# Side-chain preferences of a minibinder against a PIN domain protein

The binder covers a largely helical surface of a PIN domain-containing protein from Pseudomonadota. This surface presents two aromatic side chains, a tyrosine and a phenylalanine, among aliphatic and charged neighbours. The binder is a helical miniprotein of 93 residues. All complexes described here are computer models, and the binding outcomes are predicted from them rather than measured.

Target sequence: MTGALIDNDVLYKTAAFGVLGKMMASGPFRVQHYSMLGAAKYMITKRLTKRPPARGSSSALAEFEAAIAAISVLEPTDEEIRFAATLEFLAQELNLELDGGESILCAILLNRKSDYIFTGDKRAIRAVSGLLAQDNTLGLSEKIVCLEQIFMWLIQHADSTEVRTAICAEPTVDKSLANCFSCLSPTVQIESWREGLNSHIEDLKQRAPGVLATHN

Starting binder sequence: DPYEQYILFRLERERIRSLFLEFYFYVRNHPVSKEAKDDILKIFDIYEDLFDKQFKIVLEAFKSEKMPKEAEFLEKKYKEYKKEFKELKEDIE

A model of the two together, with the target as the first chain:
């Protein structure tokens, strides 16, 4: 079964938009099994409380709580933490930023042979690409699904109007997505949204070669 | 070796964080006396003191090896982790 490790940024933003359950049900890249780090419940609950979306923290927390019942909780082993620390330090030496959450997810993916990491952190995506360039045997080739790829999937496999409505109701949650969905131009059609998302995906492929998942 | 010292610092942070979260979820799901909470927080203070000592060891290792970028990276991480520990302790209280 195809599985994905979801980082905190994707969990937060999809809960804040009210599309976390929709994302999991649509199965981006045919993912059927979702996992998160044990700290995610605490971290996302706090972030939704401290930075509530316009629709309010209660609604976003309810979305998160309902969805995480179907998400497996992972705890990293000492060996995975050691490897994550090595990745963090190597990225720093390359002047690349690899956040501690993403480094642990990379270590878990490599050790447990998971299929994907869902992350919206473009600095971490570039860092993983830089690490892969240093060691092309690192098993992170095409293992990352970025936020724009997730939303490209959603507009193709769910109600695209509902997805746009959710994004545009929350323009401060992710300004880049708000721009992609043309939230200030209500007559713009889905092809423009696809172009905006694809432009960000292609820019990421160019800036971070080799790590983004490919669609069949 | 400064790299080994950084790895140990990272392991200690994850162990302390995991322990804080275990107690946090326990306190949220069970009645816990004020005395028991205070004892838990004293245990975390002991672990945090050890974490602070490990930070100083790693910082001195980077400085003695003339690695100022790595020292700055470490100081930034340390500040982030200390803020996180403070927030976790407040949330247990």

Each variant is made from, and compared with, the reference: the best design so far, initially the starting binder.

## 1. R15E/L21S/D91H

Binder Arg15 forms a salt bridge with target Asp78, and Leu21 rests against target Ala39 and Tyr42. Binder Asp91 hydrogen-bonds to Tyr42 and pairs with target Lys46. Carrying R15E/L21S/D91H, the binder is predicted to be far weaker than the reference. No reliable bound arrangement emerges. Charge reversal, lost hydrophobic surface and loss of the Asp91 carboxylate could each contribute.

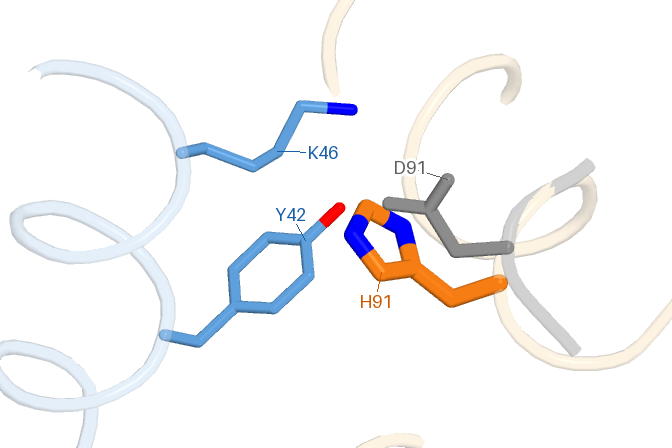
D91H beside target Tyr42 and Lys46, with the variant laid onto the reference pose (old side chain gray, new one orange, target residues blue). Here and below, any dashes link polar atoms that lie close in one sampled model; the text counts only contacts that most of the models share.

## 2. E4Y/L11H/R15K/Y24M

Binder Glu4 and Arg15 pair with target Arg82 and Asp78, respectively. Leu11 touches target Asp78, Ile81 and Arg82, and Tyr24 meets target Tyr42. If E4Y/L11H/R15K/Y24M is made, binding is expected to be far poorer. His11 hydrogen-bonds to Asp78, and Lys15 and Met24 keep the old partners, but positions 4 and 11 release Arg82. Polar links to target Asn95 and Lys46 also disappear, so the damage may be distributed.

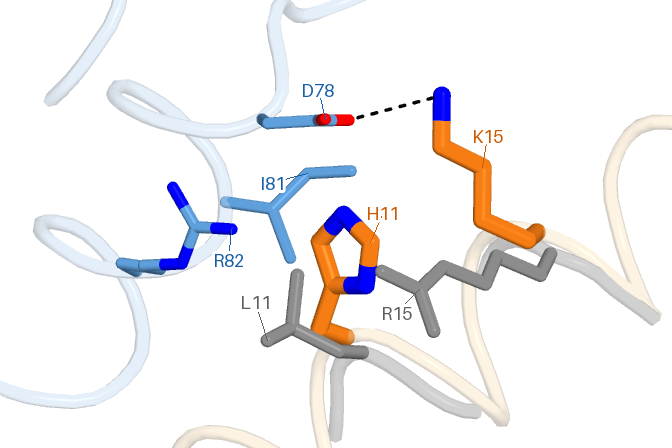
L11H and R15K with target Asp78, Ile81 and Arg82.

## 3. E14V

Binder Glu14 lies against target Ile81 and Ile104. Judged against the reference, E14V confers greatly diminished predicted binding. Val14 reaches only Ile81, and nearby contacts shift. Valine's low helix propensity may matter, but the contacts alone do not explain so large a loss.

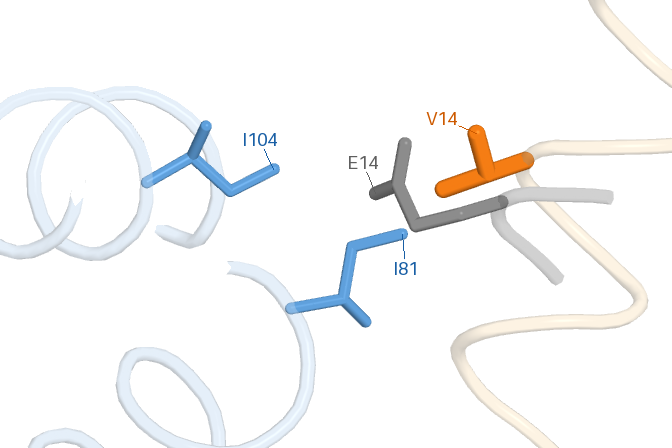
E14V with target Ile81 and Ile104.

## 4. L88V

Binder Leu88 is among the residues surrounding target Tyr42. The predicted effect of L88V is to weaken binding severely. The variant cannot be placed on the target with confidence; plausibly, the shorter side chain leaves a gap beside the tyrosine ring.

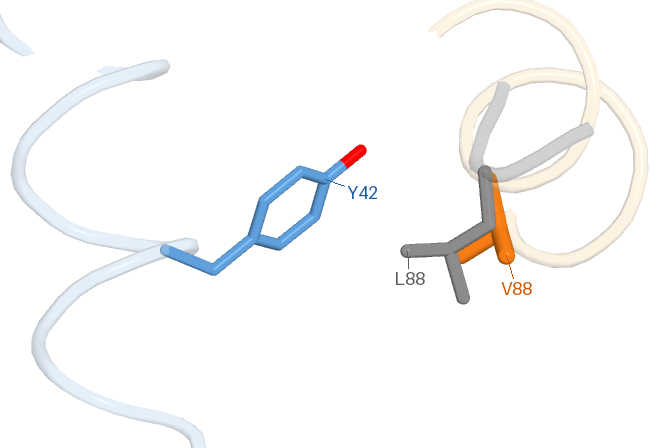
L88V beside target Tyr42, with the variant superimposed on the reference pose.

## 5. L11R/R15T/S18F/E70A

Binder Leu11 and Arg15 engage the patch around target Asp78, while Ser18 grazes target Glu75. Binder Glu70 touches target Phe89, close to the like-charged Glu93. For L11R/R15T/S18F/E70A, the prediction is little change in binding, and the reference stays. Phe18 gains packing against Glu75, but Arg11 holds only Ile81, Thr15 disengages and Ala70 makes marginal contact. New packing and relieved repulsion may offset the losses.

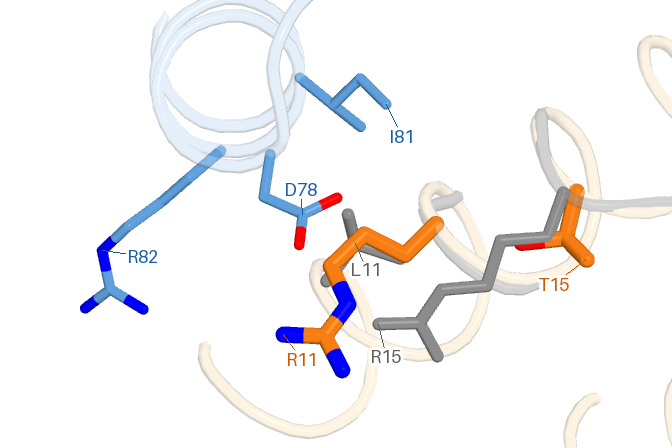
L11R and R15T with target Asp78, Ile81 and Arg82.

## 6. L11F

Binder Leu11 sits among target Asp78, Ile81 and Arg82. With L11F, computed affinity goes down. Phe11 retains the first two contacts but not Arg82, and its bulky, flat ring may fit this site less well than an aliphatic chain.

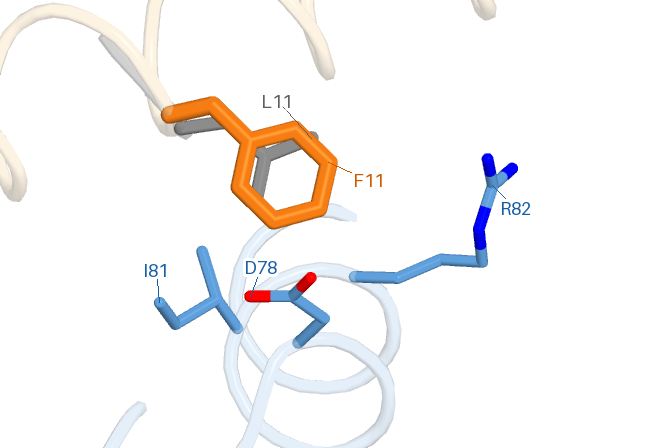
L11F with target Asp78, Ile81 and Arg82.

## 7. D91E

Binder Asp91 packs against and hydrogen-bonds to target Tyr42 while pairing with Lys46. Carrying D91E, the binder is expected to be much weaker than the reference. Glu91 only brushes target Lys46 and Lys50. Since charge is conserved, the extra methylene probably moves the carboxylate out of register with both original partners.

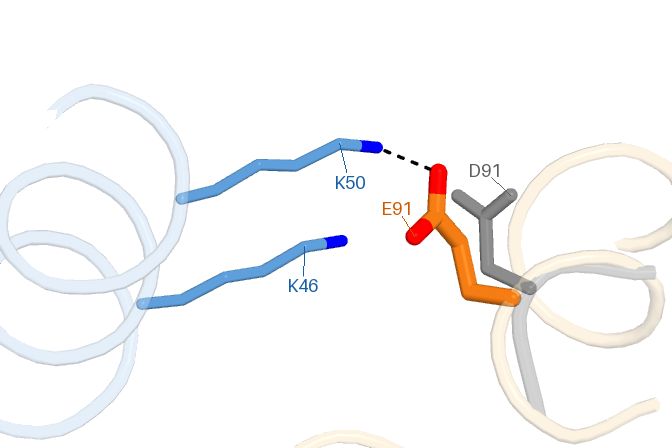
D91E with target Lys46 and Lys50, the old binder laid onto the new pose.

## 8. L8E/R15I/L21F/F73L

Binder Leu8 has no stable target partner, whereas Arg15 pairs with target Asp78, Leu21 meets Ala39 and Tyr42, and Phe73 meets Gln92. If L8E/R15I/L21F/F73L is made, modelled binding is far poorer. Phe21 keeps both partners and Leu73 adds target Glu88 and Phe89, but neither Glu8 nor Ile15 engages the target. Binder Arg10 and Leu11 also lose packing, suggesting a less well seated first helix.

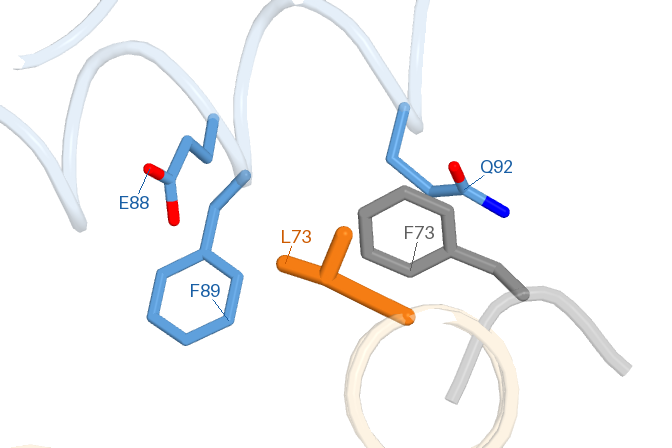
F73L with target Glu88, Phe89 and Gln92.

## 9. Y3D/I7D/R10F/S18T

Binder Tyr3 touches target Phe89, Ile7 touches Arg82, and Ser18 skims Glu75. Binder Arg10 contacts target Ala85, pairs with Glu88 and hydrogen-bonds to the Gly100 backbone. Relative to the reference, Y3D/I7D/R10F/S18T confers sharply diminished predicted binding. No dependable complex results. Likely liabilities are the acids placed at packing positions and a phenylalanine that cannot reproduce arginine's polar bonds.

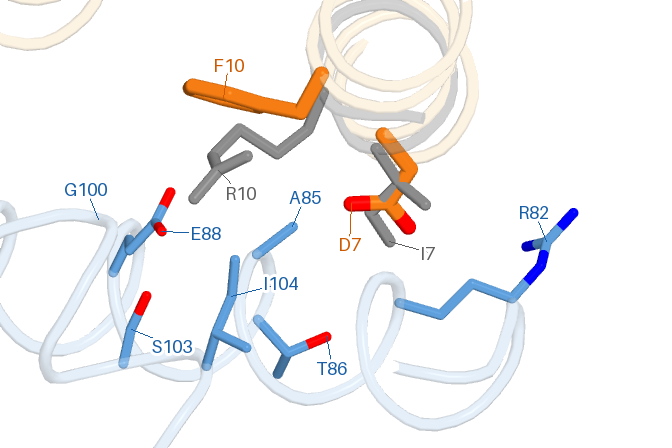
R10F and I7D, laid onto the reference pose, with target Arg82, Ala85, Thr86, Glu88, Gly100, Ser103 and Ile104.

## 10. K69Y

Binder Lys69 hydrogen-bonds to target Asn95. K69Y is predicted to weaken binding. Tyr69 makes only glancing contact with target Gln92, suggesting that the flexible lysine reaches a polar partner that the rigid ring cannot.

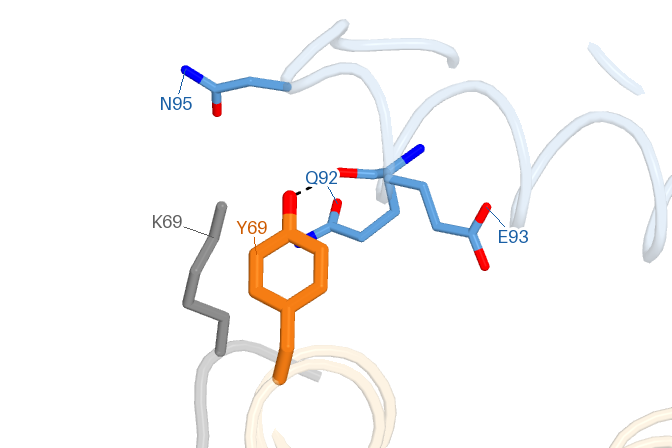
K69Y with target Gln92, Glu93 and Asn95.

## 11. I7V/E14A/R17Q/E70D

Binder Ile7 meets target Arg82, Glu14 meets Ile81 and Ile104, and Arg17 grazes Ala39 and Met43. Binder Glu70 rests on target Phe89 near Glu93. For I7V/E14A/R17Q/E70D, predicted binding is about level, and none of the mutations is kept. Val7 retains Arg82, Ala14 retains only Ile81, Gln17 stays peripheral and Asp70 largely withdraws from Phe89. Opposing effects may cancel, but Glu14 appears replaceable in this combination.

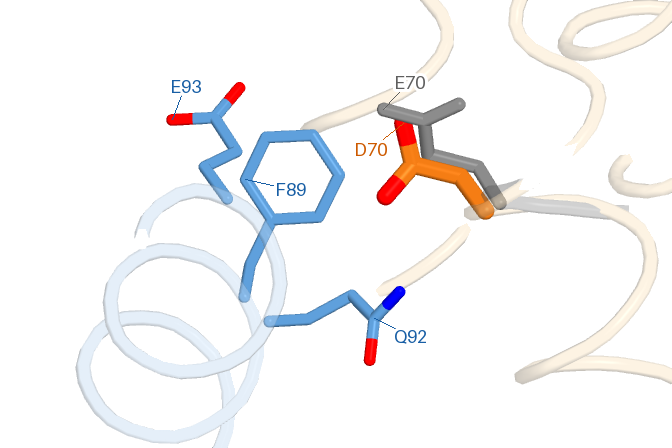
E70D with target Phe89, Gln92 and Glu93.

## 12. Y3F/L11I/E70Y

Binder Tyr3 and Glu70 both touch target Phe89, while Leu11 spans target Asp78, Ile81 and Arg82. With Y3F/L11I/E70Y, computed affinity goes up, and this variant becomes the reference. Phe3 adds target Thr86, and Ile11 packs against Ile81 alone. Tyr70 lies across target Phe89, Gln92 and Glu93, hydrogen-bonding to the last. Exchanging repulsion for a hydrogen bond plausibly helps, although no single mutation can be credited.

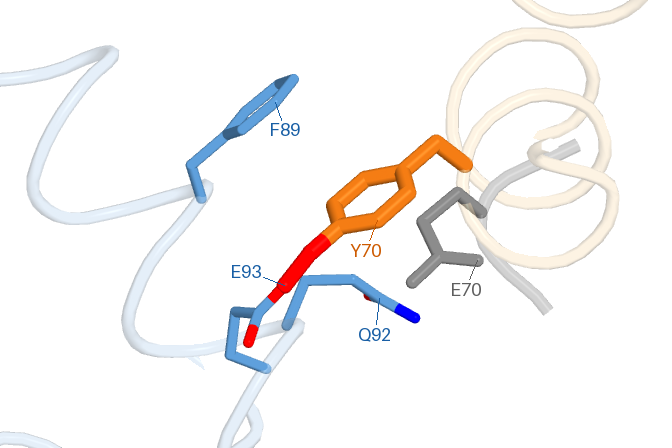
E70Y with target Phe89, Gln92 and Glu93.

## 13. Y24E/Y70Q/F73W/E87K

Binder Tyr24 contacts target Tyr42, and Glu87 pairs with Lys46. Binder Tyr70 covers target Phe89, Gln92 and Glu93, with Phe73 also on Gln92. Carrying Y24E/Y70Q/F73W/E87K, the binder is predicted to be much like the reference, which is retained. Glu24 takes over the Lys46 salt bridge as Lys87 disengages, Gln70 hydrogen-bonds to Gln92, and Trp73 adds target Glu88 and Phe89. These gains may balance the loss of Tyr42 contacts from binder Leu88 and Asp91.

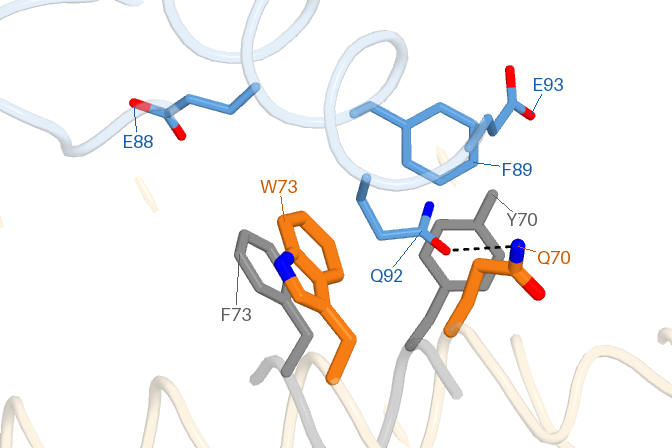
Y70Q and F73W with target Glu88, Phe89, Gln92 and Glu93.

## 14. I7V

Binder Ile7 leans on target Arg82. If I7V is made alone, binding is expected to be better, and the mutation is carried forward. Val7 keeps Arg82, and binder Phe3 now reaches target Ala85, while binder Arg10, Glu14 and Tyr70 each shed some packing. The smaller side chain may let the helix settle differently, though the contacts give no clear explanation.

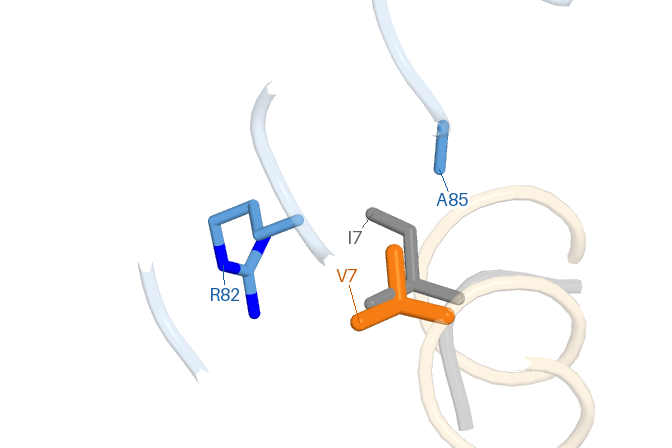
I7V with target Arg82 and Ala85.

## 15. E4L/E14H/L21I/E80K

Binder Glu4 pairs with target Arg82, Glu14 touches Ile81, and Leu21 meets Ala39 and Tyr42; binder Glu80 has no persistent partner. Judged against the reference, E4L/E14H/L21I/E80K confers improved predicted binding, and all four mutations are kept. His14 hydrogen-bonds to target Glu75 and contacts Pro76 and Ile81, while Lys80 forms a salt bridge with target Asp99. Ile21 keeps both partners. Leu4 releases Arg82, which binder Phe3 now touches. Shedding negative charge probably suits this acidic region, but the individual contributions are unresolved.

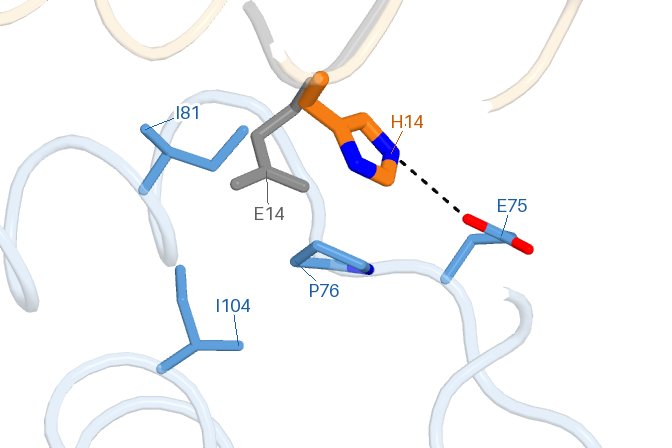
E14H with target Glu75, Pro76, Ile81 and Ile104.

## The resulting design and its interface

The best design carries Y3F/E4L/I7V/L11I/E14H/L21I/E70Y/E80K. Its interface is confidently modelled, and it is predicted to bind far better than the starting binder.

Final binder sequence: DPFLQYVLFRIERHRIRSLFIEFYFYVRNHPVSKEAKDDILKIFDIYEDLFDKQFKIVLEAFKSEKMPKYAEFLEKKYKKYKKEFKELKEDIE

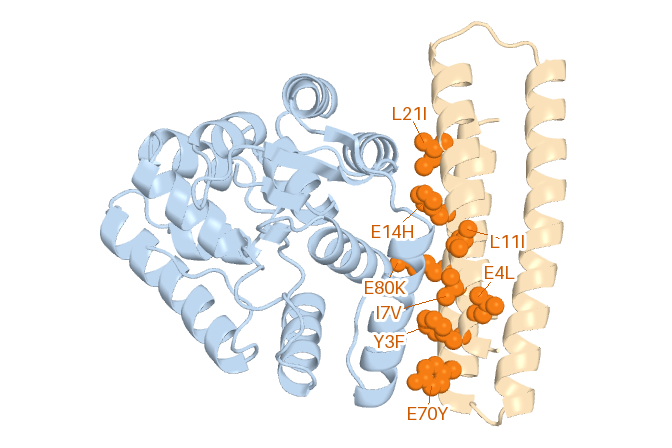
The final complex, with the target pale blue, the binder pale orange and side chains that differ from the start as orange spheres.

Around target Tyr42, the predictions favor close packing from binder positions 21, 24, 25 and 88, with Asp91 linking Tyr42 to Lys46. Leu88 and Asp91 are best preserved: even conservative single substitutions are very costly, although one rearranged interface tolerates losing their Tyr42 contacts.

Along the target helix from Asp78 to Glu93, the models favor aromatic binder residues at positions 3, 6, 62 and 70 around target Phe89, a compact valine at 7 and an aliphatic chain at 11. The target's acids are matched by cationic or hydrogen-bonding binder side chains: Arg15 for Asp78, Arg10 and Lys77 for Glu88, His14 for Glu75, Tyr70 for Glu93, and Lys80 for Asp99. Of the adopted mutations, only I7V is supported in isolation.

The predictions argue against phenylalanine at binder position 11, valine at 14 or 88, glutamate at 91, and tyrosine in place of the Lys69 that reaches target Asn95. More tentatively, they discourage adding acids to the first helix, which faces several target carboxylates.